# Fitting an antibody to a mixed charged and hydrophobic surface on CPL3

A surface that mixes hydrophobic groups with charges of both signs poses a delicate problem: a binder must cover the nonpolar patches without burying an unpaired charge or crowding like charges together. The target here, RNA polymerase II C-terminal domain phosphatase-like 3 (CPL3) from Arabidopsis thaliana, presents such a surface to an antibody Fv. All structures are models, and the binding outcomes are predicted from them rather than measured.

Target sequence: FASQKLSLVLDIDHTLLNSAKFNEVESRHEEILRKKEEQDREKPYRHLFRFLHMGMWTKLRPGIWNFLEKASKLYELHLYTMGNKLYATEMAKLLDPKGVLFNGRVISKGDDGDPLDGDERVPKSKDLEGVMGMESSVVIIDDSVRVWPQHKMNLIAVERYLYFPCSRRQFGLLGPSLLEL

Starting design: VH: EVQLVQSGAEVKKPGESLKISCKGSGYSFTDYYLGWVRQMPGKGLDWIGIIYPGDSDTRYSPSFQGQVTMSVDKSITTAYLQWNSLKASDTAMYYCARHYEWLNSFTFDYWGQGTLVTVSS VL: DIQMTQSPSSLSASVGDRVTITCRASQSISKYLNWYQQKPEKAPKSLIYAASSLQSGVPSRFSGSGSGTDFTLTISSLQPEDFATYYCQQYDSYPITFGQGTKLEIK

A model of the two together, with the target as the first chain:
């Protein structure tokens, strides 16, 4: 495989996983999550994580471990997030515990000390700045098409992954989340 | 090889200021939380707090809030624990330790050798 | 704050003995508990995380069990290098708290 010539840019949130802050999770759901996490811990490949220092829960999309294994054989993998550096670093460590998938190819567009980067009043689109290689050699996987105005021909859109009730509400969706089923 | 090397032992009098250091090497210093732990002579371990060197975000134990200051100088990969006015009750061994939130463990996986602080009249 | 209470505070044992140390939390902490070993004049060393998972490089004679409020560290066949003080630590919520320690001495 010619992985060094073809790059795969993987959006993190709602594409590979779904995260929710502790204060966005109701007490009854927190109880369910603790039980599920305890059961998940007994499995060889985990999908549910509690991060005390970030104050959040993270649920990985089903099939992600097999996907990353296969994709790494075909592509040079890049992680991409509009989150801050702490979040990007923790998600990269979570998804690549051996450090052999991404090799530092982790792009975070949020800035902890820059209120304009994190300010909801300043809308942002995504671009390939910080991705090495020719743009014609890049494939992008993301749940949102409109955020890639300059790279639509490179984009493979996927169904948004919404595990937590607060994430469904963020997108204006009614009915139970995957956690509630 | 991950290493945390702390500054040497200190002998101080009550009321004096002090700043002790912890230099990290062998890893990306800004990518991991670093914690401080106190051990009073013959006693157990007390969590002081943690700091994220990437943005200096801190969280203190209530028992230490306002009593010490944690800070970093990321250009020399060094963390600090500082007192403005030492008390005799600050006599203890102080450890820095790297935090790794891998697999929901909140484990301090690498520890410095400790800095003995003695405060006596 | 979550108080962690270890028992016994100290014990004496011989090489080859099976040793059990307990740790009790003042409220449920699920499996959010670590164990550390500390030898005299040395920094602590991580042994067990998530109540029962062995840290890399730790001998299989060490084991942890428990969930909720009651936790146990077991050494199945005590070795000379195991004489130390053992601490539990919860990470369910801030502030992070340790047990007061259990000193394991040679008989």
């Amino acid at each position: 495989f010619a992985s060094q010539k073809l790059s795969l840019v993987l959006d993190i949130d709602h594409t590979l996983l779904n995260s929710a802050k502790f204060n966005e999770v109701e007490s009854r759901h927190e109880e369910i999550l603790r039980k599920k996490e305890e059961q998940d811990r007994e499995k060889p490949y985990r999908h549910l994580f509690r991060f005390l220092h970030m104050g959040m829960w993270t649920k990985l999309r089903p099939g992600i471990w097999n996907f990353l294994e296969k994709a790494s054989k075909l592509y040079e993998l890049h992680l991409y997030t509009m989150g801050n550096k702490l979040y990007a670093t923790e998600m990269a460590k979570l998804l690549d515990p051996k450090g052999v998938l991404f090799n530092g190819r982790v792009i975070s567009k949020g800035d902890d000390g820059d209120p304009l980067d994190g300010d909801e009043r300043v809308p942002k689109s995504k671009d390939l700045e910080g991705v090495m290689g020719m743009e014609s050699s890049v494939v992008i996987i993301d749940d949102s098409v409109r955020v890639w105005p300059q790279h639509k021909m490179n984009l493979i859109a996927v169904e948004r992954y919404l595990y937590f009730p607060c994430s469904r509400r963020q997108f204006g969706l009614l009915g139970p989340s995957l956690l509630e089923l | 090889e991950v290493q945390l090397v702390q500054s040497g032992a200190e002998v101080k009098k009550p009321g004096e200021s002090l700043k002790i250091s912890c230099k990290g090497s062998g890893y990306s210093f800004t990518d991991y939380y670093l914690g401080w732990v106190r051990q009073m002579p013959g006693k157990g371990l007390d969590w002081i707090g943690i700091i994220y060197p990437g943005d200096s975000d801190t969280r203190y134990s209530p028992s230490f809030q306002g009593q010490v200051t944690m800070s970093v100088d990321k250009s020399i990969t060094t963390a600090y624990l500082q007192w403005n006015s030492l008390k005799a009750s600050d006599t203890a061994m102080y450890y820095c330790a790297r935090h790794y939130e891998w697999l929901n463990s909140f484990t301090f996986d690498y520890w410095g050798q400790g800095t003995l602080v003695t405060v006596s009249s | 704050d979550i108080q962690m209470t270890q028992s016994p505070s100290s014990l004496s044992a011989s090489v080859g003995d099976r040793v059990t140390i307990t740790c009790r939390a003042s409220q449920s902490i699920s499996k959010y508990l670590n164990w550390y070993q500390q030898k005299p004049e040395k920094a602590p060393k991580s042994l067990i995380y998530a109540a029962s998972s062995l840290q890399s490089g730790v001998p299989s004679r060490f084991s942890g069990s428990g969930s909720g409020t009651d936790f146990t560290l077991t050494i199945s066949s005590l070795q000379p290098e195991d004489f130390a003080t053992y601490y539990c630590q919860q990470y369910d919520s801030y502030p992070i708290t340790f047990g007061q320690g259990t000193k394991l001495e040679i008989k």

The prefixes H: and L: mark the binder's heavy and light chains, and unprefixed residues belong to the target. Numbering is sequential along each chain.

The site includes a run of strand and loop from Phe49 to Met54. Helices contribute Arg34, Glu37, Glu38 and Arg41 in one stretch and Leu86, Glu90, Lys93 and Leu94 in another. Initially, the light chain meets the first stretch, while the third heavy-chain binding loop, CDR-H3, lies along Arg50 to His53.

## H:Ser105 to Val

This replacement is predicted to cost affinity. The serine, in CDR-H3, has no consistent target partner, and the valine variant cannot be placed reliably on the target, so contacts do not explain the loss. The starting design is retained.

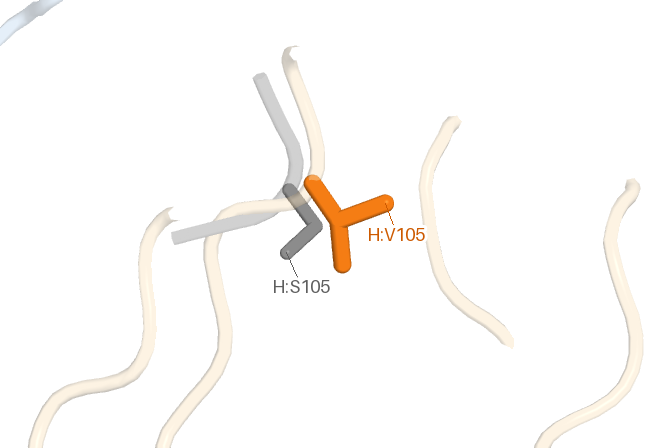
H:Ser105 to Val, with the old side chain gray and the new one orange; target residues, blue in close-ups, are too distant to appear here. The close-ups each come from a single predicted structure, whose polar contacts are dashed; a bond that most other predictions lack is treated as absent in the text.

## H:Ser105 to Asp

Aspartate at the same position is computed to favor binding. Where serine had no partner, the carboxylate forms a salt bridge with Arg41, although L:Ala50 loses its contact with that arginine. The charge pairing probably outweighs the lost packing. H:Asp105 is carried forward.

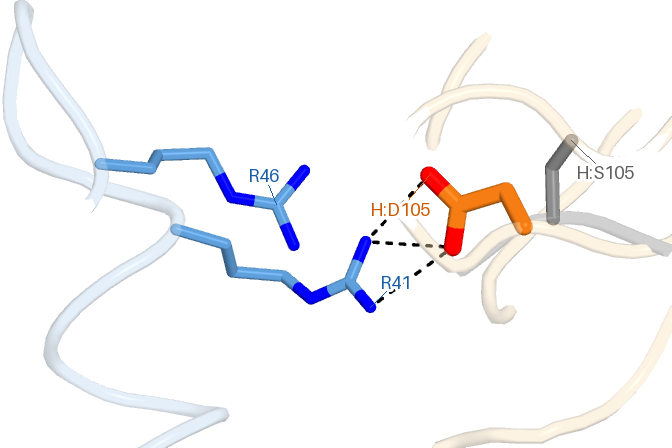
H:Ser105 to Asp, shown with target Arg41 and Arg46.

## H:Asp31 to Gln

Predicted binding after this CDR-H1 replacement is probably weaker. Both residues hydrogen-bond to Lys93 through their backbone. Elsewhere, salt bridges appear from H:Asp105 to Arg46 and from L:Lys31 to Glu42, while H:Glu101 loses its packing against His53. These mixed changes offer no clear explanation, and aspartate stays.

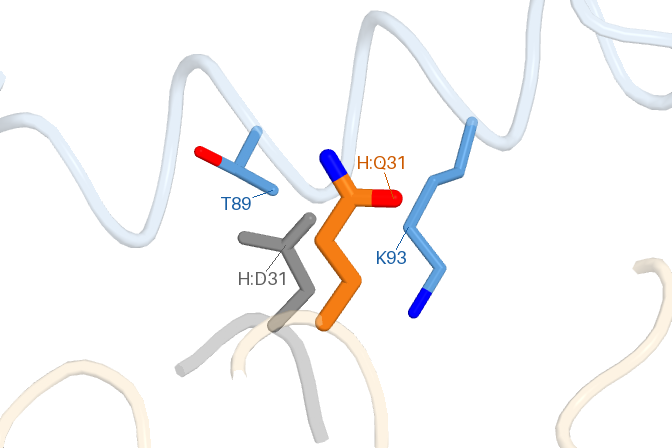
H:Asp31 to Gln, beside target Thr89 and Lys93.

## H:Leu103 to Glu

With glutamate at this CDR-H3 position, the modeled association deteriorates. Leucine rests against Phe49 and Leu94, whereas glutamate forms salt bridges with Arg41 and Arg46. Meanwhile, H:Glu101 loses its contacts with Phe51 and His53, and H:Asp105 comes close to the like-charged Glu37. The new ion pairs apparently cannot repay the lost hydrophobic contact and the disturbance along the loop. The variant is set aside.

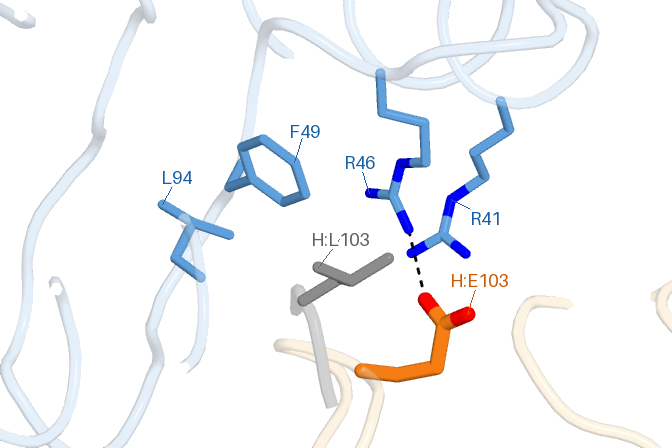
H:Leu103 to Glu, among target Arg41, Arg46, Phe49 and Leu94.

## H:Leu103 to Gln

Compared with the best design so far, glutamine is predicted to enhance affinity. It preserves leucine's contacts with Phe49 and Leu94, and its backbone hydrogen-bonds to Arg46. L:Ser30 also gains a hydrogen bond to Arg34. Glutamine has nearly the shape of glutamate but no charge, which may let it stay on the hydrophobic patch instead of turning toward the arginines. H:Gln103 is kept.

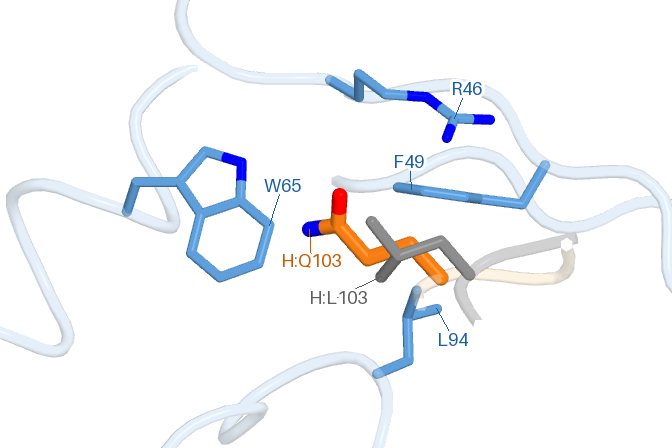
H:Leu103 to Gln, with target Arg46, Phe49, Trp65 and Leu94.

## H:Asp105 to Asn

Given asparagine here, the binder is expected to bind far less strongly. In the best design so far, aspartate pairs with both Arg41 and Arg46. Its neutral counterpart yields no dependable model of the complex. Because the side chains are so similar in size, the comparison suggests that negative charge is what matters. Aspartate remains.

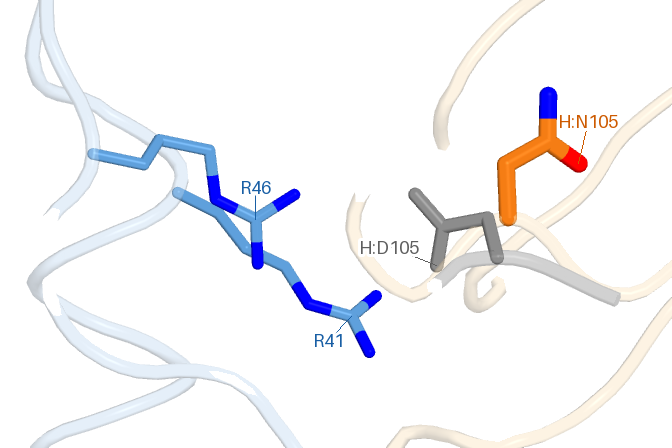
H:Asp105 to Asn, near target Arg41 and Arg46.

## H:Asn104 to Gly

The prediction for this replacement is a large gain in affinity. Asparagine, in CDR-H3, lies against Phe49, Arg50 and Phe51 and hydrogen-bonds to Arg46 and the Arg50 backbone. Glycine only grazes Arg50 and Phe51. Nearby, H:Glu101 exchanges its hydrogen bond to His53 for a salt bridge with Lys93, and H:Trp102 settles against that lysine.

A residue can make many contacts and still hinder its neighbors. Removing the side chain may relieve crowding, or glycine may permit a more suitable backbone conformation. H:Gly104 is carried forward.

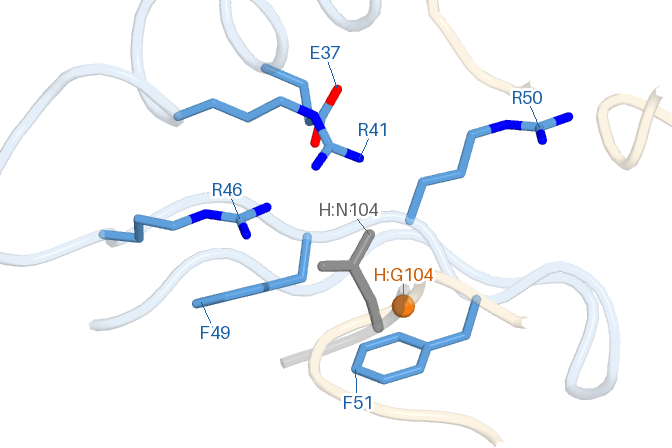
H:Asn104 to Gly, with target Glu37, Arg41, Arg46 and Phe49 through Phe51.

## H:Gln103 to Pro

Proline is computed to be unfavorable for binding. Glutamine now contacts only Phe49, while proline touches both Phe49 and Leu94 and makes a backbone hydrogen bond to Arg46. However, H:Glu101 and H:Trp102 release Lys93, which meets H:Asp31 and H:Tyr32 instead. Proline's ring restricts the backbone and may hold the loop in a less useful shape. Glutamine stays.

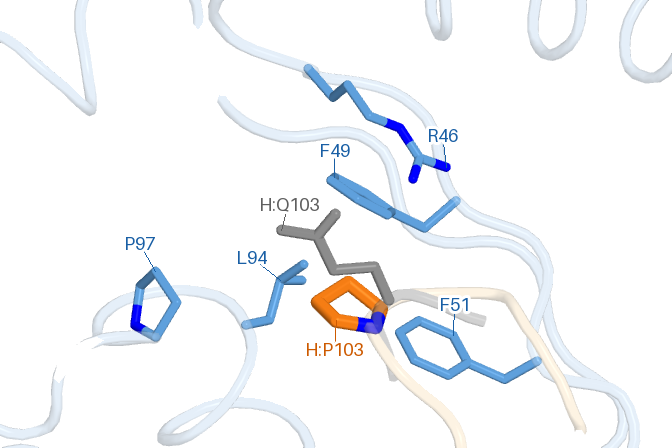
H:Gln103 to Pro, among target Arg46, Phe49, Phe51, Leu94 and Pro97.

## L:Tyr91 to Gln

Predicted binding after this CDR-L3 replacement is about the same. Tyrosine only brushes Arg50 and Leu52, and glutamine only Leu52, so little seems to depend on this side chain. Elsewhere, contacts around His53 are reshuffled and light-chain packing against Glu37 and Glu38 is lost. Tyrosine is retained.

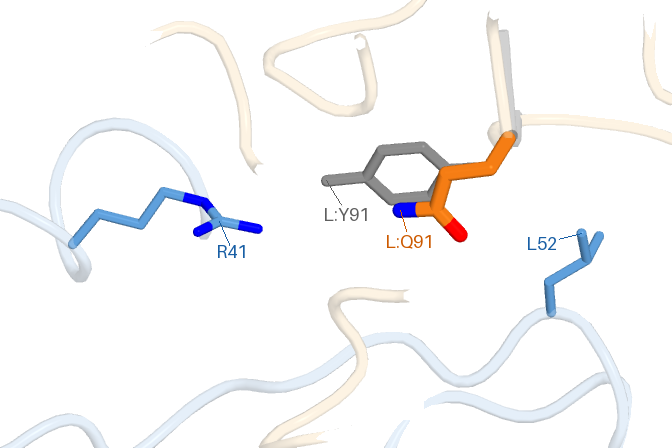
L:Tyr91 to Gln, shown with target Arg41 and Leu52.

## H:Phe106 to Trp

With tryptophan at this CDR-H3 position, the modeled association holds roughly steady. Phenylalanine scarcely reaches Leu52. The larger indole rests against His53, and the H:Glu101 backbone gains a hydrogen bond to Lys93. Extra aromatic surface alone seems to bring little benefit, and the replacement is not kept.

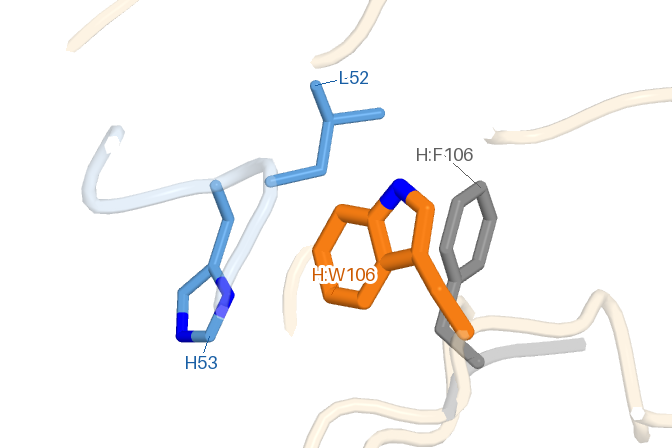
H:Phe106 to Trp, beside target Leu52 and His53.

## H:Phe106 to Tyr

If tyrosine takes this position, the binder is expected to bind slightly more strongly. In place of phenylalanine's glancing contact, tyrosine fits against Phe51, Leu52 and His53 and hydrogen-bonds to the backbone of Leu52 and His53. His53 also gains contacts with H:Ile50, H:His99 and L:Tyr94, while losing H:Glu101. The added hydroxyl plausibly anchors the ring to the target's main chain. H:Tyr106 joins the best design so far.

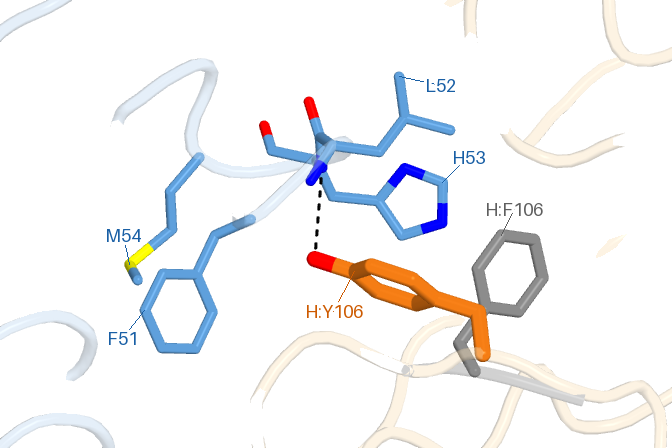
H:Phe106 to Tyr, alongside target Phe51, Leu52, His53 and Met54.

## H:Glu101 to Arg

Relative to the best design so far, this charge reversal in CDR-H3 is predicted to reduce affinity slightly. Glutamate touches Phe51 and pairs with Lys93 but sits near the like-charged Glu90. Arginine pairs with Glu90 but sits near Lys93. Either charge thus meets both attraction and repulsion, and the lost Phe51 contact may tip the balance. Glutamate stays.

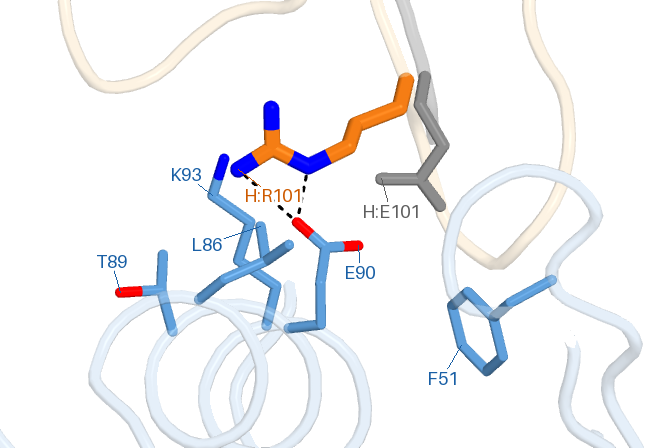
H:Glu101 to Arg, with target Phe51, Leu86, Thr89, Glu90 and Lys93.

## L:Ser30 to Glu

This CDR-L1 replacement carries a large predicted loss of affinity. Serine hydrogen-bonds to Arg34, so glutamate might seem a natural salt-bridge partner, yet the variant has no reliably modeled binding position. Arg34 already pairs with L:Asp92, and another carboxylate might crowd that pair, but the contacts cannot establish the cause. Serine remains.

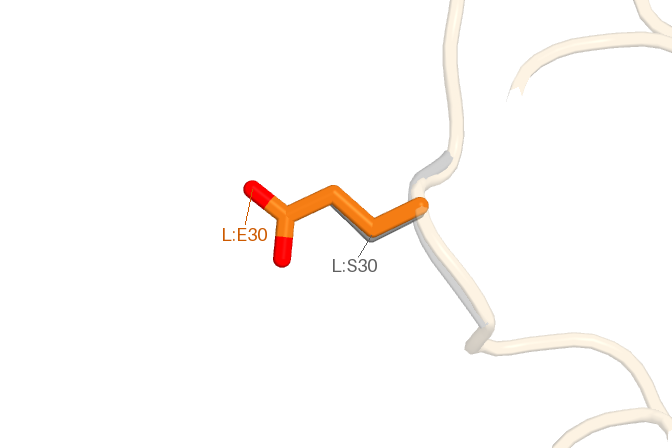
L:Ser30 to Glu, with the old binder superimposed on the new pose and no target residue near enough to draw.

## H:Glu101 to Tyr

Tyrosine here is computed to be strongly unfavorable for binding. It removes the carboxylate that pairs with Lys93, and the resulting complex is too uncertain to assign new contacts. Since arginine costs little, the position may tolerate a flexible charged chain much better than a rigid ring. Glutamate is again retained.

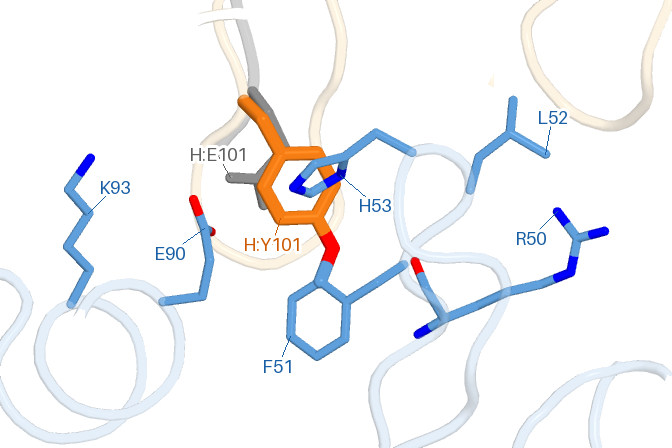
H:Glu101 to Tyr, with target Arg50 through His53, Glu90 and Lys93.

## H:Gly104 to Trp

Predicted binding after this replacement is far weaker. Whereas glycine hardly meets the target, tryptophan contacts Phe49, Phe51, Glu90, Lys93 and Leu94. At the same time, H:Glu101 leaves Phe51, and H:Trp102 leaves Lys93 and Pro97. As with asparagine, a side chain here appears to make its contacts at its neighbors' expense. Glycine stays.

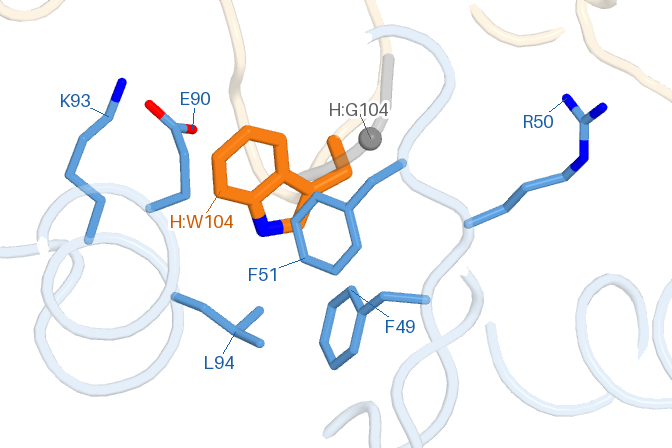
H:Gly104 to Trp, among target Phe49 through Phe51, Glu90, Lys93 and Leu94.

## The design with H:Gln103, H:Gly104, H:Asp105 and H:Tyr106

The best design overall combines H:Leu103 to Gln, H:Asn104 to Gly, H:Ser105 to Asp and H:Phe106 to Tyr, all in CDR-H3. Its interface is modeled with confidence, and its predicted binding is far better than that of the starting design.

Final design: VH: EVQLVQSGAEVKKPGESLKISCKGSGYSFTDYYLGWVRQMPGKGLDWIGIIYPGDSDTRYSPSFQGQVTMSVDKSITTAYLQWNSLKASDTAMYYCARHYEWQGDYTFDYWGQGTLVTVSS VL: DIQMTQSPSSLSASVGDRVTITCRASQSISKYLNWYQQKPEKAPKSLIYAASSLQSGVPSRFSGSGSGTDFTLTISSLQPEDFATYYCQQYDSYPITFGQGTKLEIK

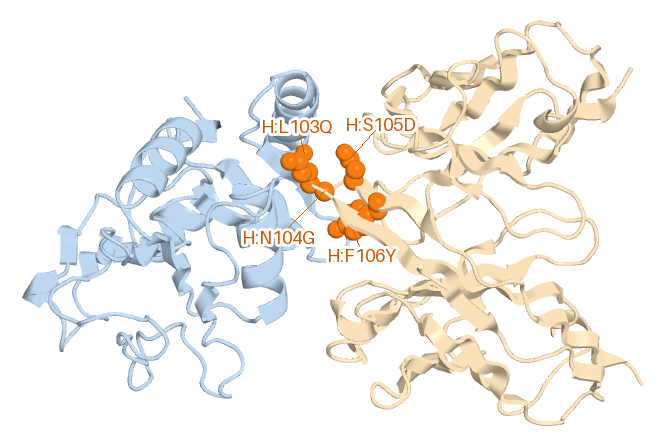
The whole final complex, with the target pale blue, the binder pale orange and the side chains that differ from the start as orange spheres.

## What this target asks of a binder

The predictions most clearly favor a negative charge at H:105, facing Arg41 and Arg46, and glycine at H:104. They also favor neutral, flexible glutamine at H:103 against Phe49. More modestly, they prefer tyrosine at H:106, where a hydroxyl can reach the target backbone, and glutamate over arginine at H:101, beside Lys93.

Around these positions, the modeled interface rests on H:Trp102 against Lys93 and Pro97, H:Tyr52 against Leu86, and H:Tyr33, H:His99 and L:Tyr94 around His53. The light chain supplies further polar partners: L:Ser30 and L:Asp92 for Arg34, and L:Tyr32 for Glu37.

The predictions disfavor valine or asparagine at H:105, bulk at H:104, glutamate or proline at H:103, tyrosine at H:101, glutamate at L:30 and probably glutamine at H:31. Across CDR-H3, they favor side chains that let the whole loop fit over those that merely collect contacts of their own.